The binder covers a patch of short helices and loops on a Thalassobaculum cytochrome c (mono- and diheme variants), where small and hydrophobic side chains lie among several arginines. The target sequence shown may be one domain of the protein.

Target: MSIEEADREDGNRPDDTVMRLGSEIYATQCAACHGPEGKGVPGMFATLAGSSLVHARNPTTLIRLVLDGARAVPTDRYPTPVAMPAFDWKLSDAELAATPSYVRNAFGNDAEAVSEEAVADIRGGE

Starting minibinder, 82 residues: RPRRPYTKEEVTQLLVFLFEMYQQSSDPDYREYVVLQAKALFKENGFDVSGFSEEDFYEVLDGDEEKVREMLRFMLEIKKLQ

Structure prediction before any mutation:
Amino acid sequence: MSIEEADREDGNRPDDTVMRLGSEIYATQCAACHGPEGKGVPGMFATLAGSSLVHARNPTTLIRLVLDGARAVPTDRYPTPVAMPAFDWKLSDAELAATPSYVRNAFGNDAEAVSEEAVADIRGGE
Amino acid sequence: RPRRPYTKEEVTQLLVFLFEMYQQSSDPDYREYVVLQAKALFKENGFDVSGFSEEDFYEVLDGDEEKVREMLRFMLEIKKLQ
């Protein structure tokens, strides 16, 4: 065992296993709206690359948004708007931790990993 | 399960995110949609938006991130007076 040569030297970034799981979940659950490069669709789906919410030091808001989804208030032009769906029912704590960890470190983003414990704490507080 | 109210920090982060969404697109229909989401976010989290016209929201979102934070600070002061 190499104590000095972990998968990542930063210690606070996702390892390759987490990144692979996160990318798989992102591809199947998120990319249809947000795109494979996190660019979204301006005027329809939000951009994740360089997003302040994605980069926030405290990832709780991002985790809550993924768990609970976002409300979409209808307008005359968008009477049935496409909202960010809730993923609480679909993703395990590990999957939920891996997905925002991936998003926070993909598309040119660079932020701390999300732990399973953080997800479990937020899910249990709801 | 009912969602707990967002904290001040969480509301701030979501408002800045909505500001970014507004800035991504010049489509006025989408911008109206974003303004309505911002108003709903305030209302759902106990802020009184009655002192703000629709034009006030557009003026703020047409500005910069500091304008968004100023609006939130003003709403927090109104809430203290309630």
């Amino acid at each position: 065992m190499s104590i000095e040569e972990a998968d990542r030297e930063d210690g606070n970034r996702p390892d390759d296993t987490v990144m692979r799981l996160g990318s798989e979940i992102y591809a199947t659950q998120c990319a249809a709206c947000h795109g494979p490069e996190g660019k979204g669709v301006p005027g329809m789906f939000a951009t994740l690359a360089g997003s302040s919410l994605v980069h926030a030091r405290n990832p709780t808001t991002l985790i809550r948004l993924v768990l609970d989804g976002a409300r979409a208030v209808p307008t005359d032009r968008y009477p049935t708007p496409v909202a960010m769906p809730a993923f609480d029912w679909k993703l395990s704590d590990a999957e939920l931790a891996a997905t925002p960890s991936y998003v926070r470190n993909a598309f040119g983003n660079d932020a701390e990993a999300v732990s399973e414990e953080a997800v479990a704490d937020i899910r249990g507080g709801e | 399960r009912p969602r707990r109210p967002y904290t001040k920090e969480e509301v701030t982060q979501l408002l800045v995110f909505l500001f970014e969404m507004y800035q991504q697109s010049s489509d006025p229909d989408y911008r109206e949609y974003v303004v309505l989401q911002a108003k709903a976010l305030f209302k759902e989290n106990g802020f009184d938006v009655s002192g703000f016209s629709e034009e006030d929201f557009y003026e703020v979102l047409d500005g910069d991130e500091e304008k968004v934070r100023e609006m939130l600070r003003f709403m927090l002061e109104i809430k203290k007076l309630q």

All structures and binding effects here come from computer modelling, not from measurement. Each step makes one or more swaps in the reference, the best design so far, which at first is the starting binder. Residues belong to the binder unless labelled as the target's.

## Step 1: R3N, Y6N, E9Q

Q: In the opening loop, R3 forms a salt bridge with target D68 and a hydrogen bond to the target G69 backbone, while Y6 rests on target R64. E9, in helix 1, grazes target N58. True or false: R3N, Y6N and E9Q would boost affinity.

A: False; predicted affinity falls sharply. N6 and Q9 hydrogen-bond to target R64 and N58 respectively, but these bonds apparently cannot replace the lost salt bridge and ring packing.

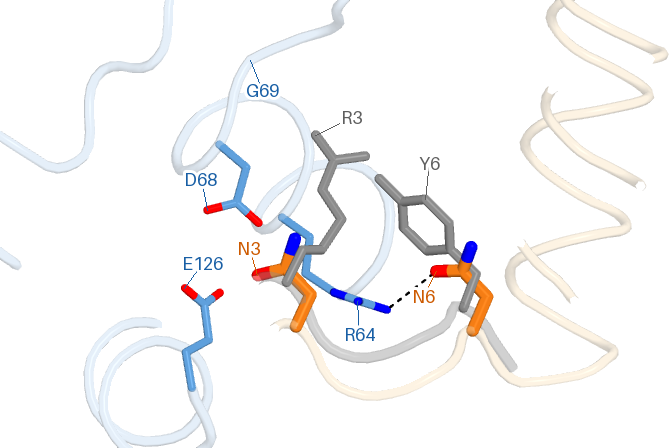
R3N and Y6N near target R64, D68, G69 and E126, with old side chains gray, new ones orange and target residues blue. Each close-up shows one of several predicted models, with close polar atoms joined by dashes; the text follows the consensus of the predictions, so the two can differ.

## Step 2: F17I

Q: F17, in helix 1, lies against target A46 and L53. Should F17I go into an affinity-maturation round?

A: No; it is predicted to undermine binding. I17 keeps only target L53, and E20 loses its packing on target S52, though D27 gains a hydrogen bond to target Y78. A short, branched side chain may reach too little of this hydrophobic patch.

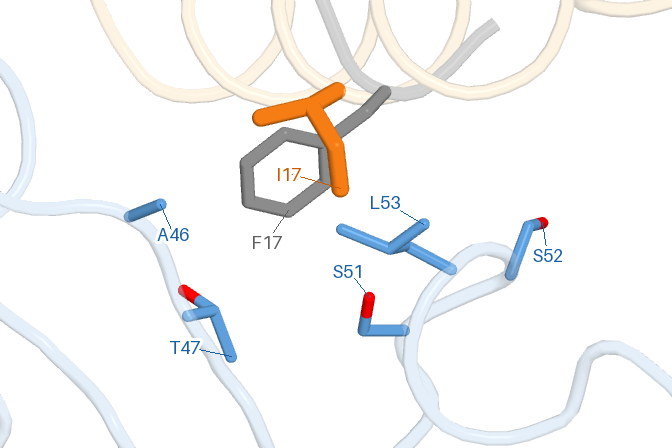
F17I beside target A46, S52 and L53.

## Step 3: R1L, R3A, E32W

Q: R1 brushes target E126, R3 pairs with target D68, and E32 in helix 2 skims target T75. Do R1L, R3A and E32W weaken the interaction?

A: Yes, greatly, in the model. W32 settles on target T75, but L1 and A3 make only glancing contacts. The missing salt bridge is a plausible cause, though the swaps are not separated.

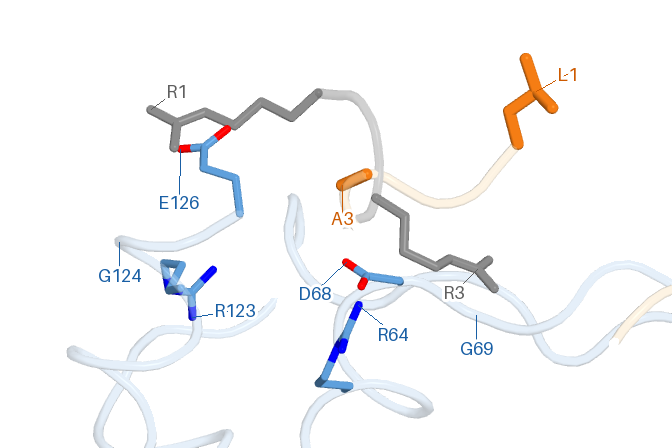
R3A and R1L near target R64, D68 and E126.

## Step 4: L14F, Q24G, Y30Q

Q: L14 sits on target T61, Q24 hydrogen-bonds to target T47, and Y30 covers target G43 and M44. Do L14F, Q24G and Y30Q improve complementarity?

A: No, predicted binding is far worse, and the binder cannot be placed reliably. Crowding at 14, a helix-loosening glycine at 24 or the lost ring at 30 could each contribute.

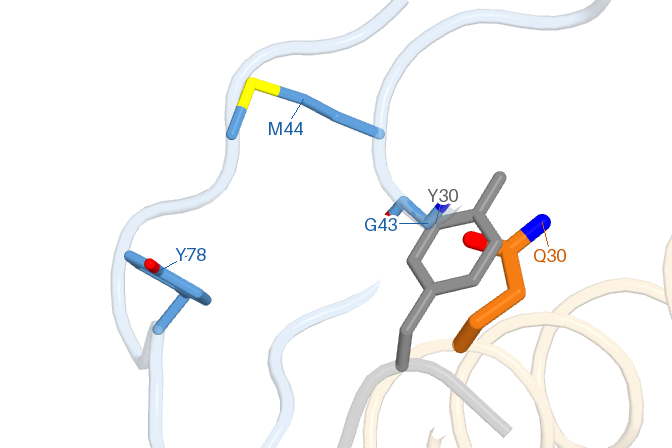
Y30Q beside target G43, M44 and Y78.

## Step 5: P2R, E20K, D29F

Q: P2 has no lasting contact, E20 hydrogen-bonds to target S52, and D29 forms a salt bridge with target R77. Are P2R, E20K and D29F likely to strengthen binding?

A: No, a large loss is expected. Neither R2 nor K20 holds the target, and F29 meets target R77 without a charge pair. E65 and R69 take over bonding to target S52 while helix 2 loses some packing, suggesting a shifted fit.

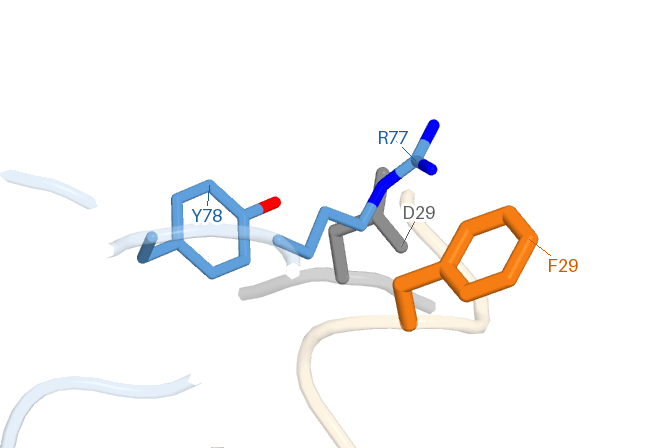
D29F next to target R77 and Y78.

## Step 6: R3G

Q: R3 engages target D68 and G69. True or false: R3G alone would raise affinity.

A: False; computed affinity goes down. G3 makes no stable contact, and a new hydrogen bond from E9 to target N58 does not compensate. This lone swap suggests that the arginine helps tether the loop to the target's acidic side chain.

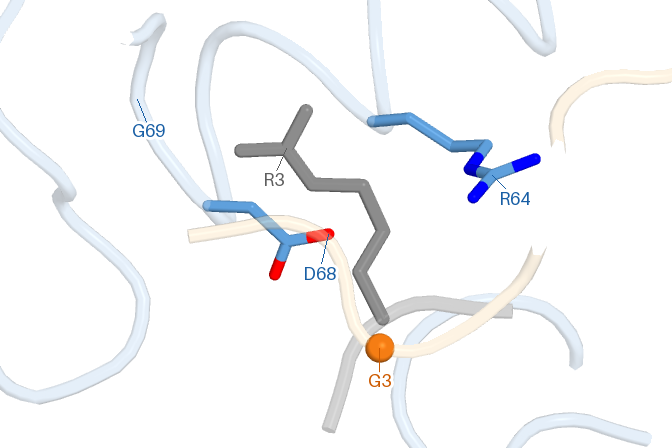
R3G near target R64, D68 and G69.

## Step 7: R3W, Q24H, D29R

Q: R3, Q24 and D29 bond to target D68, T47 and R77, respectively. Should R3W, Q24H and D29R be kept for affinity maturation?

A: No; they are predicted to undermine binding badly. W3 lies on target D68, whose salt bridge passes to R1, and H24 loses hold of the target. R29 sits close to target R77, so repulsion may add to the cost.

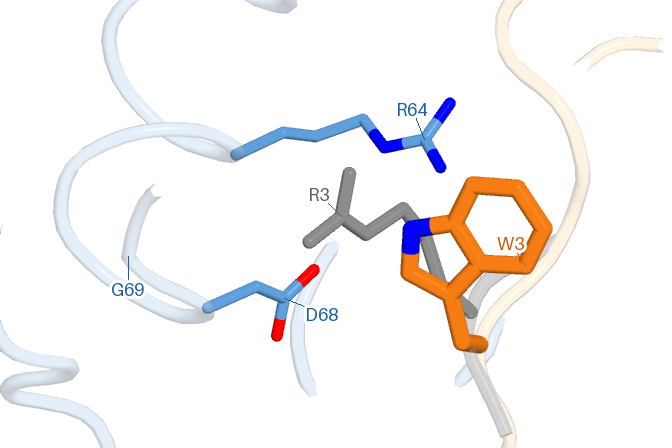
R3W beside target R64, D68 and G69.

## Step 8: R3Y, L14A, Y33R

Q: R3 pairs with target D68, L14 touches target T61, and Y33 in helix 2 nestles among target A72, T75, Y78 and P81. Do R3Y, L14A and Y33R weaken the interaction?

A: Yes, the modelled interaction is much weaker, with no dependable arrangement of the complex. Three separate contact sites change together, so none can be singled out.

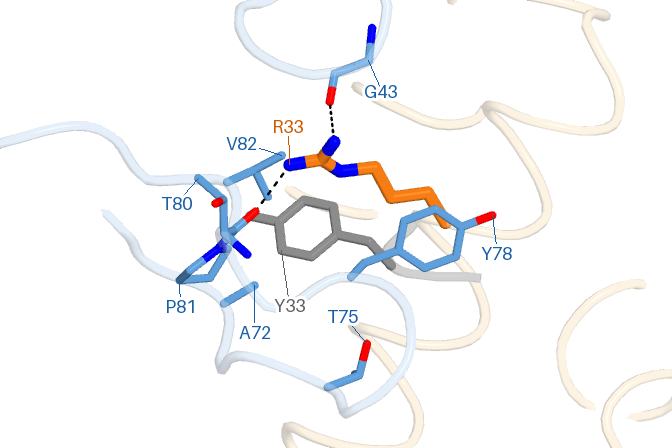
Y33R among target A72, T75, Y78 and P81.

## Step 9: E20Q

Q: E20, in helix 1, packs against target S52 and hydrogen-bonds to its side chain and backbone. Does E20Q improve complementarity?

A: No, predicted binding worsens markedly. Q20 retains the hydrogen bonds but loses the packing, which hardly explains so large a drop. A charged carboxylate may accept these bonds more strongly than a neutral amide.

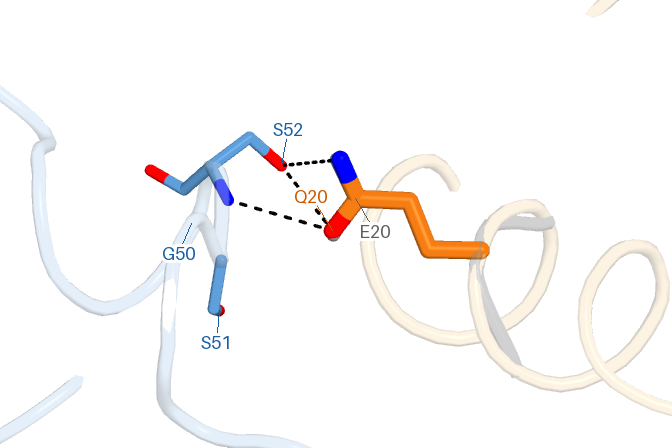
E20Q beside target G50, S51 and S52.

## Step 10: Y30F

Q: Y30, in helix 2, lies over target G43 and M44. Is Y30F likely to strengthen binding?

A: No, the prediction is about neutral, and the reference stays. F30 still covers target G43, though not M44, so the hydroxyl seems dispensable.

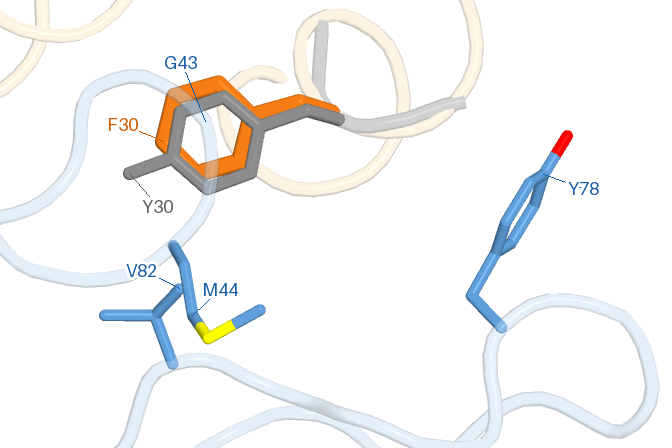
Y30F near target G43, M44 and Y78.

## Step 11: R1H, R3L, Y30S

Q: R1 grazes target E126, R3 pairs with target D68, and Y30 rests on target G43 and M44. True or false: R1H, R3L and Y30S would boost affinity.

A: False; predicted affinity drops steeply. H1 hydrogen-bonds to target D88, but L3 can only lean on target D68, S30 keeps just target G43, and R4 stops packing against target R64. Losing both a salt bridge and a ring probably outweighs the gain.

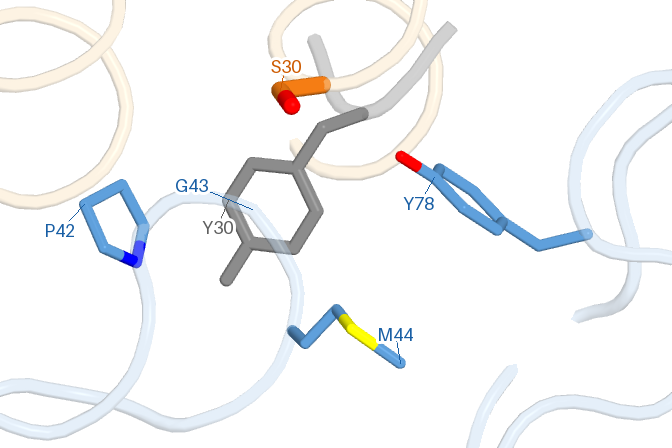
Y30S beside target P42, G43 and M44.

## Step 12: E10K

Q: E10, in helix 1, touches target T61 and forms a salt bridge with target R64. Should E10K go into affinity maturation?

A: No; it appears to damage predicted binding severely, and the model finds no convincing placement. The charge reversal presumably turns attraction to target R64 into repulsion.

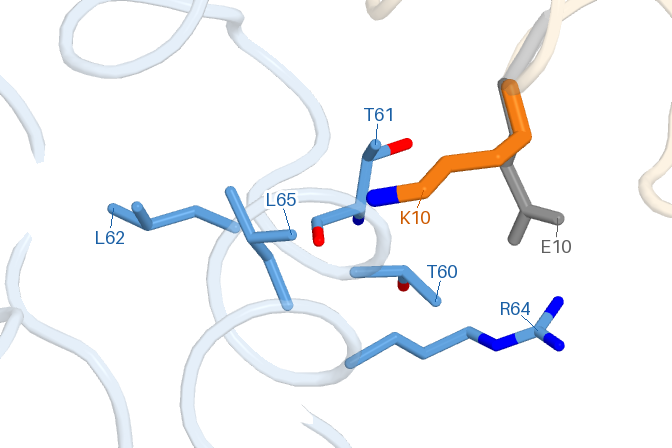
E10K near target T61 and R64, with the variant laid onto the earlier design's pose.

## Step 13: V16H

Q: V16, in helix 1, only skims target S52. Does V16H weaken the interaction?

A: No, the computed interaction is essentially unaffected, and the swap is not kept. H16 is equally peripheral, which may explain the tolerance. Nearby, Q13 shifts its packing from target T61 to A56, and E9 bonds to target N58.

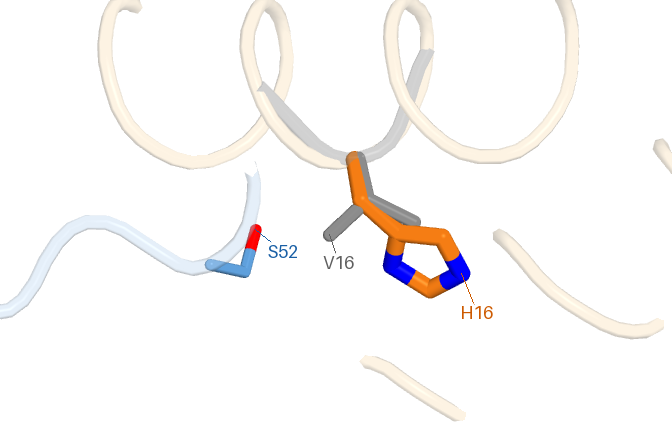
V16H next to target S52.

## Step 14: E32R

Q: E32, in helix 2, makes a faint contact with target T75. Does E32R improve complementarity?

A: No, predicted binding is about the same, so the reference stands. R32 merely brushes target T75 and D76, probably too loosely for its charge to matter.

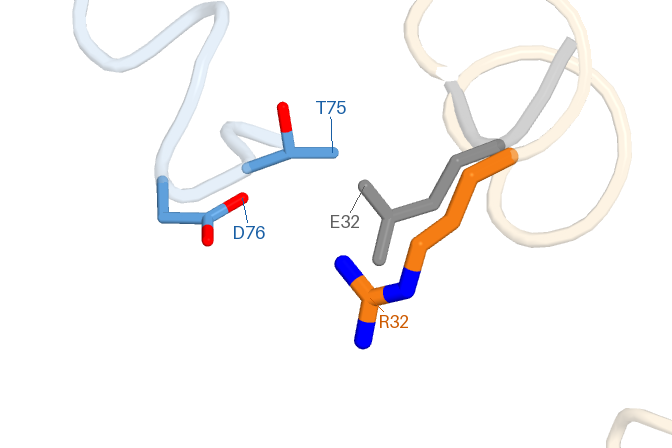
E32R near target T75 and D76.

## Step 15: Y6L, E20D, Y33K

Q: Y6 rests on target R64, E20 bonds to target S52, and Y33 lies among target A72, T75, Y78 and P81. Are Y6L, E20D and Y33K likely to strengthen binding?

A: No, much weaker binding is expected, and no reliable complex emerges. Two rings disappear and the acid shortens, any of which might be responsible.

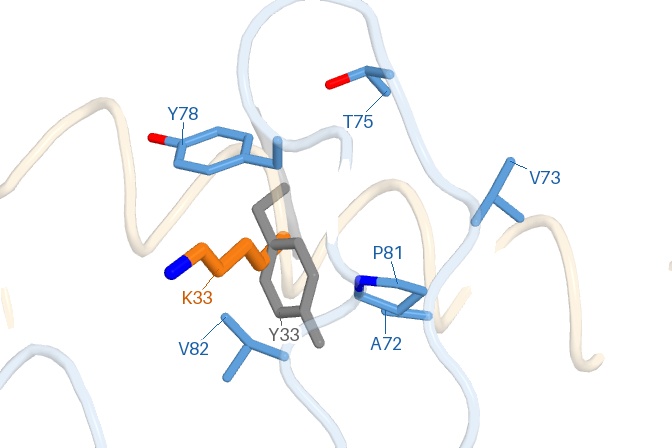
Y33K among target A72, T75, Y78 and P81.

## Step 16: L36V

Q: L36, in helix 2, leans on target T75. True or false: L36V would increase affinity.

A: True; predicted affinity goes up, and this design becomes the reference. V36 touches target V73 as well as T75. The more compact side chain may let the helix sit more snugly against this loop.

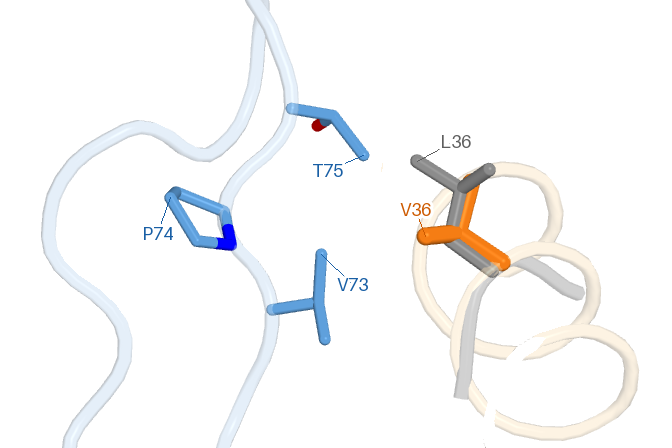
L36V beside target V73, P74 and T75.

## Step 17: F17M, Q23M, Q37N

Q: F17 contacts target A46 and L53, and Q23 has no regular partner. Q37 touches target A72 and V73, hydrogen-bonding to the latter's backbone. Should F17M, Q23M and Q37N join the maturation round?

A: Yes; together they boost predicted binding, and all three enter the reference. M17 spans target L53 and L65, N37 keeps the backbone bond, and Y33 gains target V73, while M23 remains unengaged. Flexible methionine may reach hydrophobic surface that isoleucine misses, but no swap can take the credit alone.

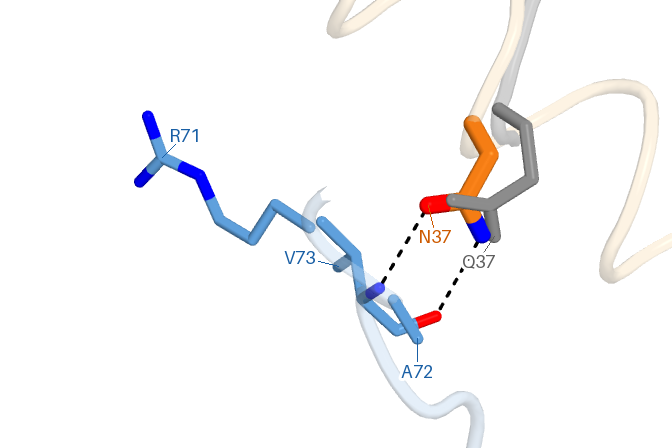
Q37N near target R71, A72 and V73.

## Step 18: Y6Q

Q: Y6, in the opening loop, lies against target R64. Does Y6Q weaken the interaction?

A: Yes, the predicted interaction weakens substantially. Q6 has no steady partner, and M17 loses target L65. The ring probably offers the arginine a broad face to rest on and may steady the neighbouring packing.

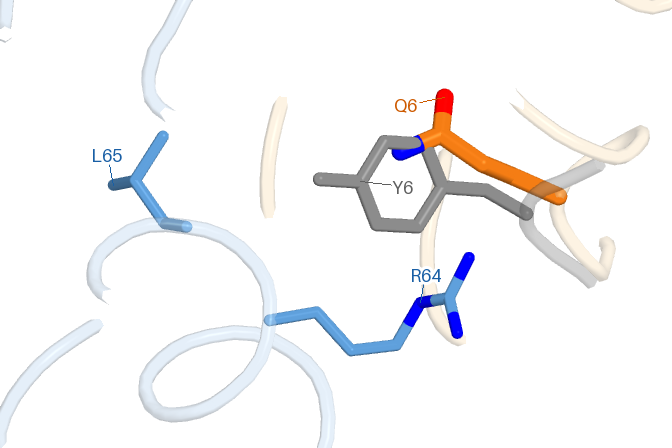
Y6Q beside target R64 and L65.

## What this target wants

The best design comes from step 17 and carries F17M, Q23M, L36V and Q37N. Its modelled interface is confident, and it is predicted to bind far better than the start.

Final binder: RPRRPYTKEEVTQLLVMLFEMYMQSSDPDYREYVVVNAKALFKENGFDVSGFSEEDFYEVLDGDEEKVREMLRFMLEIKKLQ

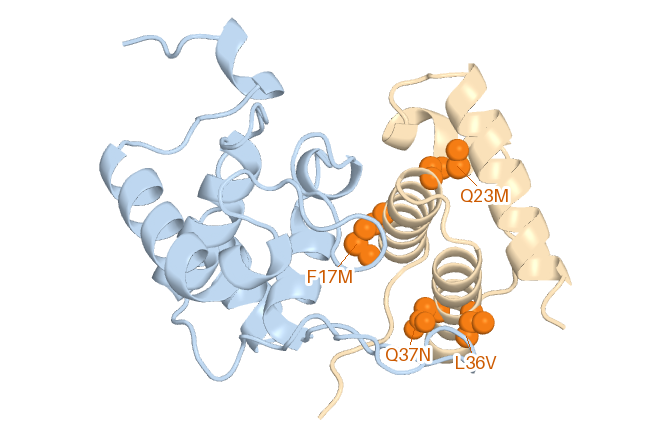
The whole final complex, with the target pale blue, the binder pale orange and side chains that differ from the start as orange spheres.

The predictions favor arginine at binder position 3 for target D68, tyrosine at 6 and glutamate at 10 around target R64, and glutamate at 20 for target S52. Single swaps support each choice. They also favor compact valine at 36 against target V73 and T75. Methionine at 17, reaching target L53 and L65, and asparagine at 37, bonding to the target V73 backbone, are supported only as part of a group.

Position 30 accepts either tyrosine or phenylalanine, and peripheral positions 16 and 32 tolerate the single swaps tried. L14, Q24, D29 and Y33 are reasonable to keep, although they change only in combinations. The predictions argue against removing the arginine at 3, replacing the ring at 6 with an amide, reversing the charge at 10, placing isoleucine at 17 or neutralizing the acid at 20.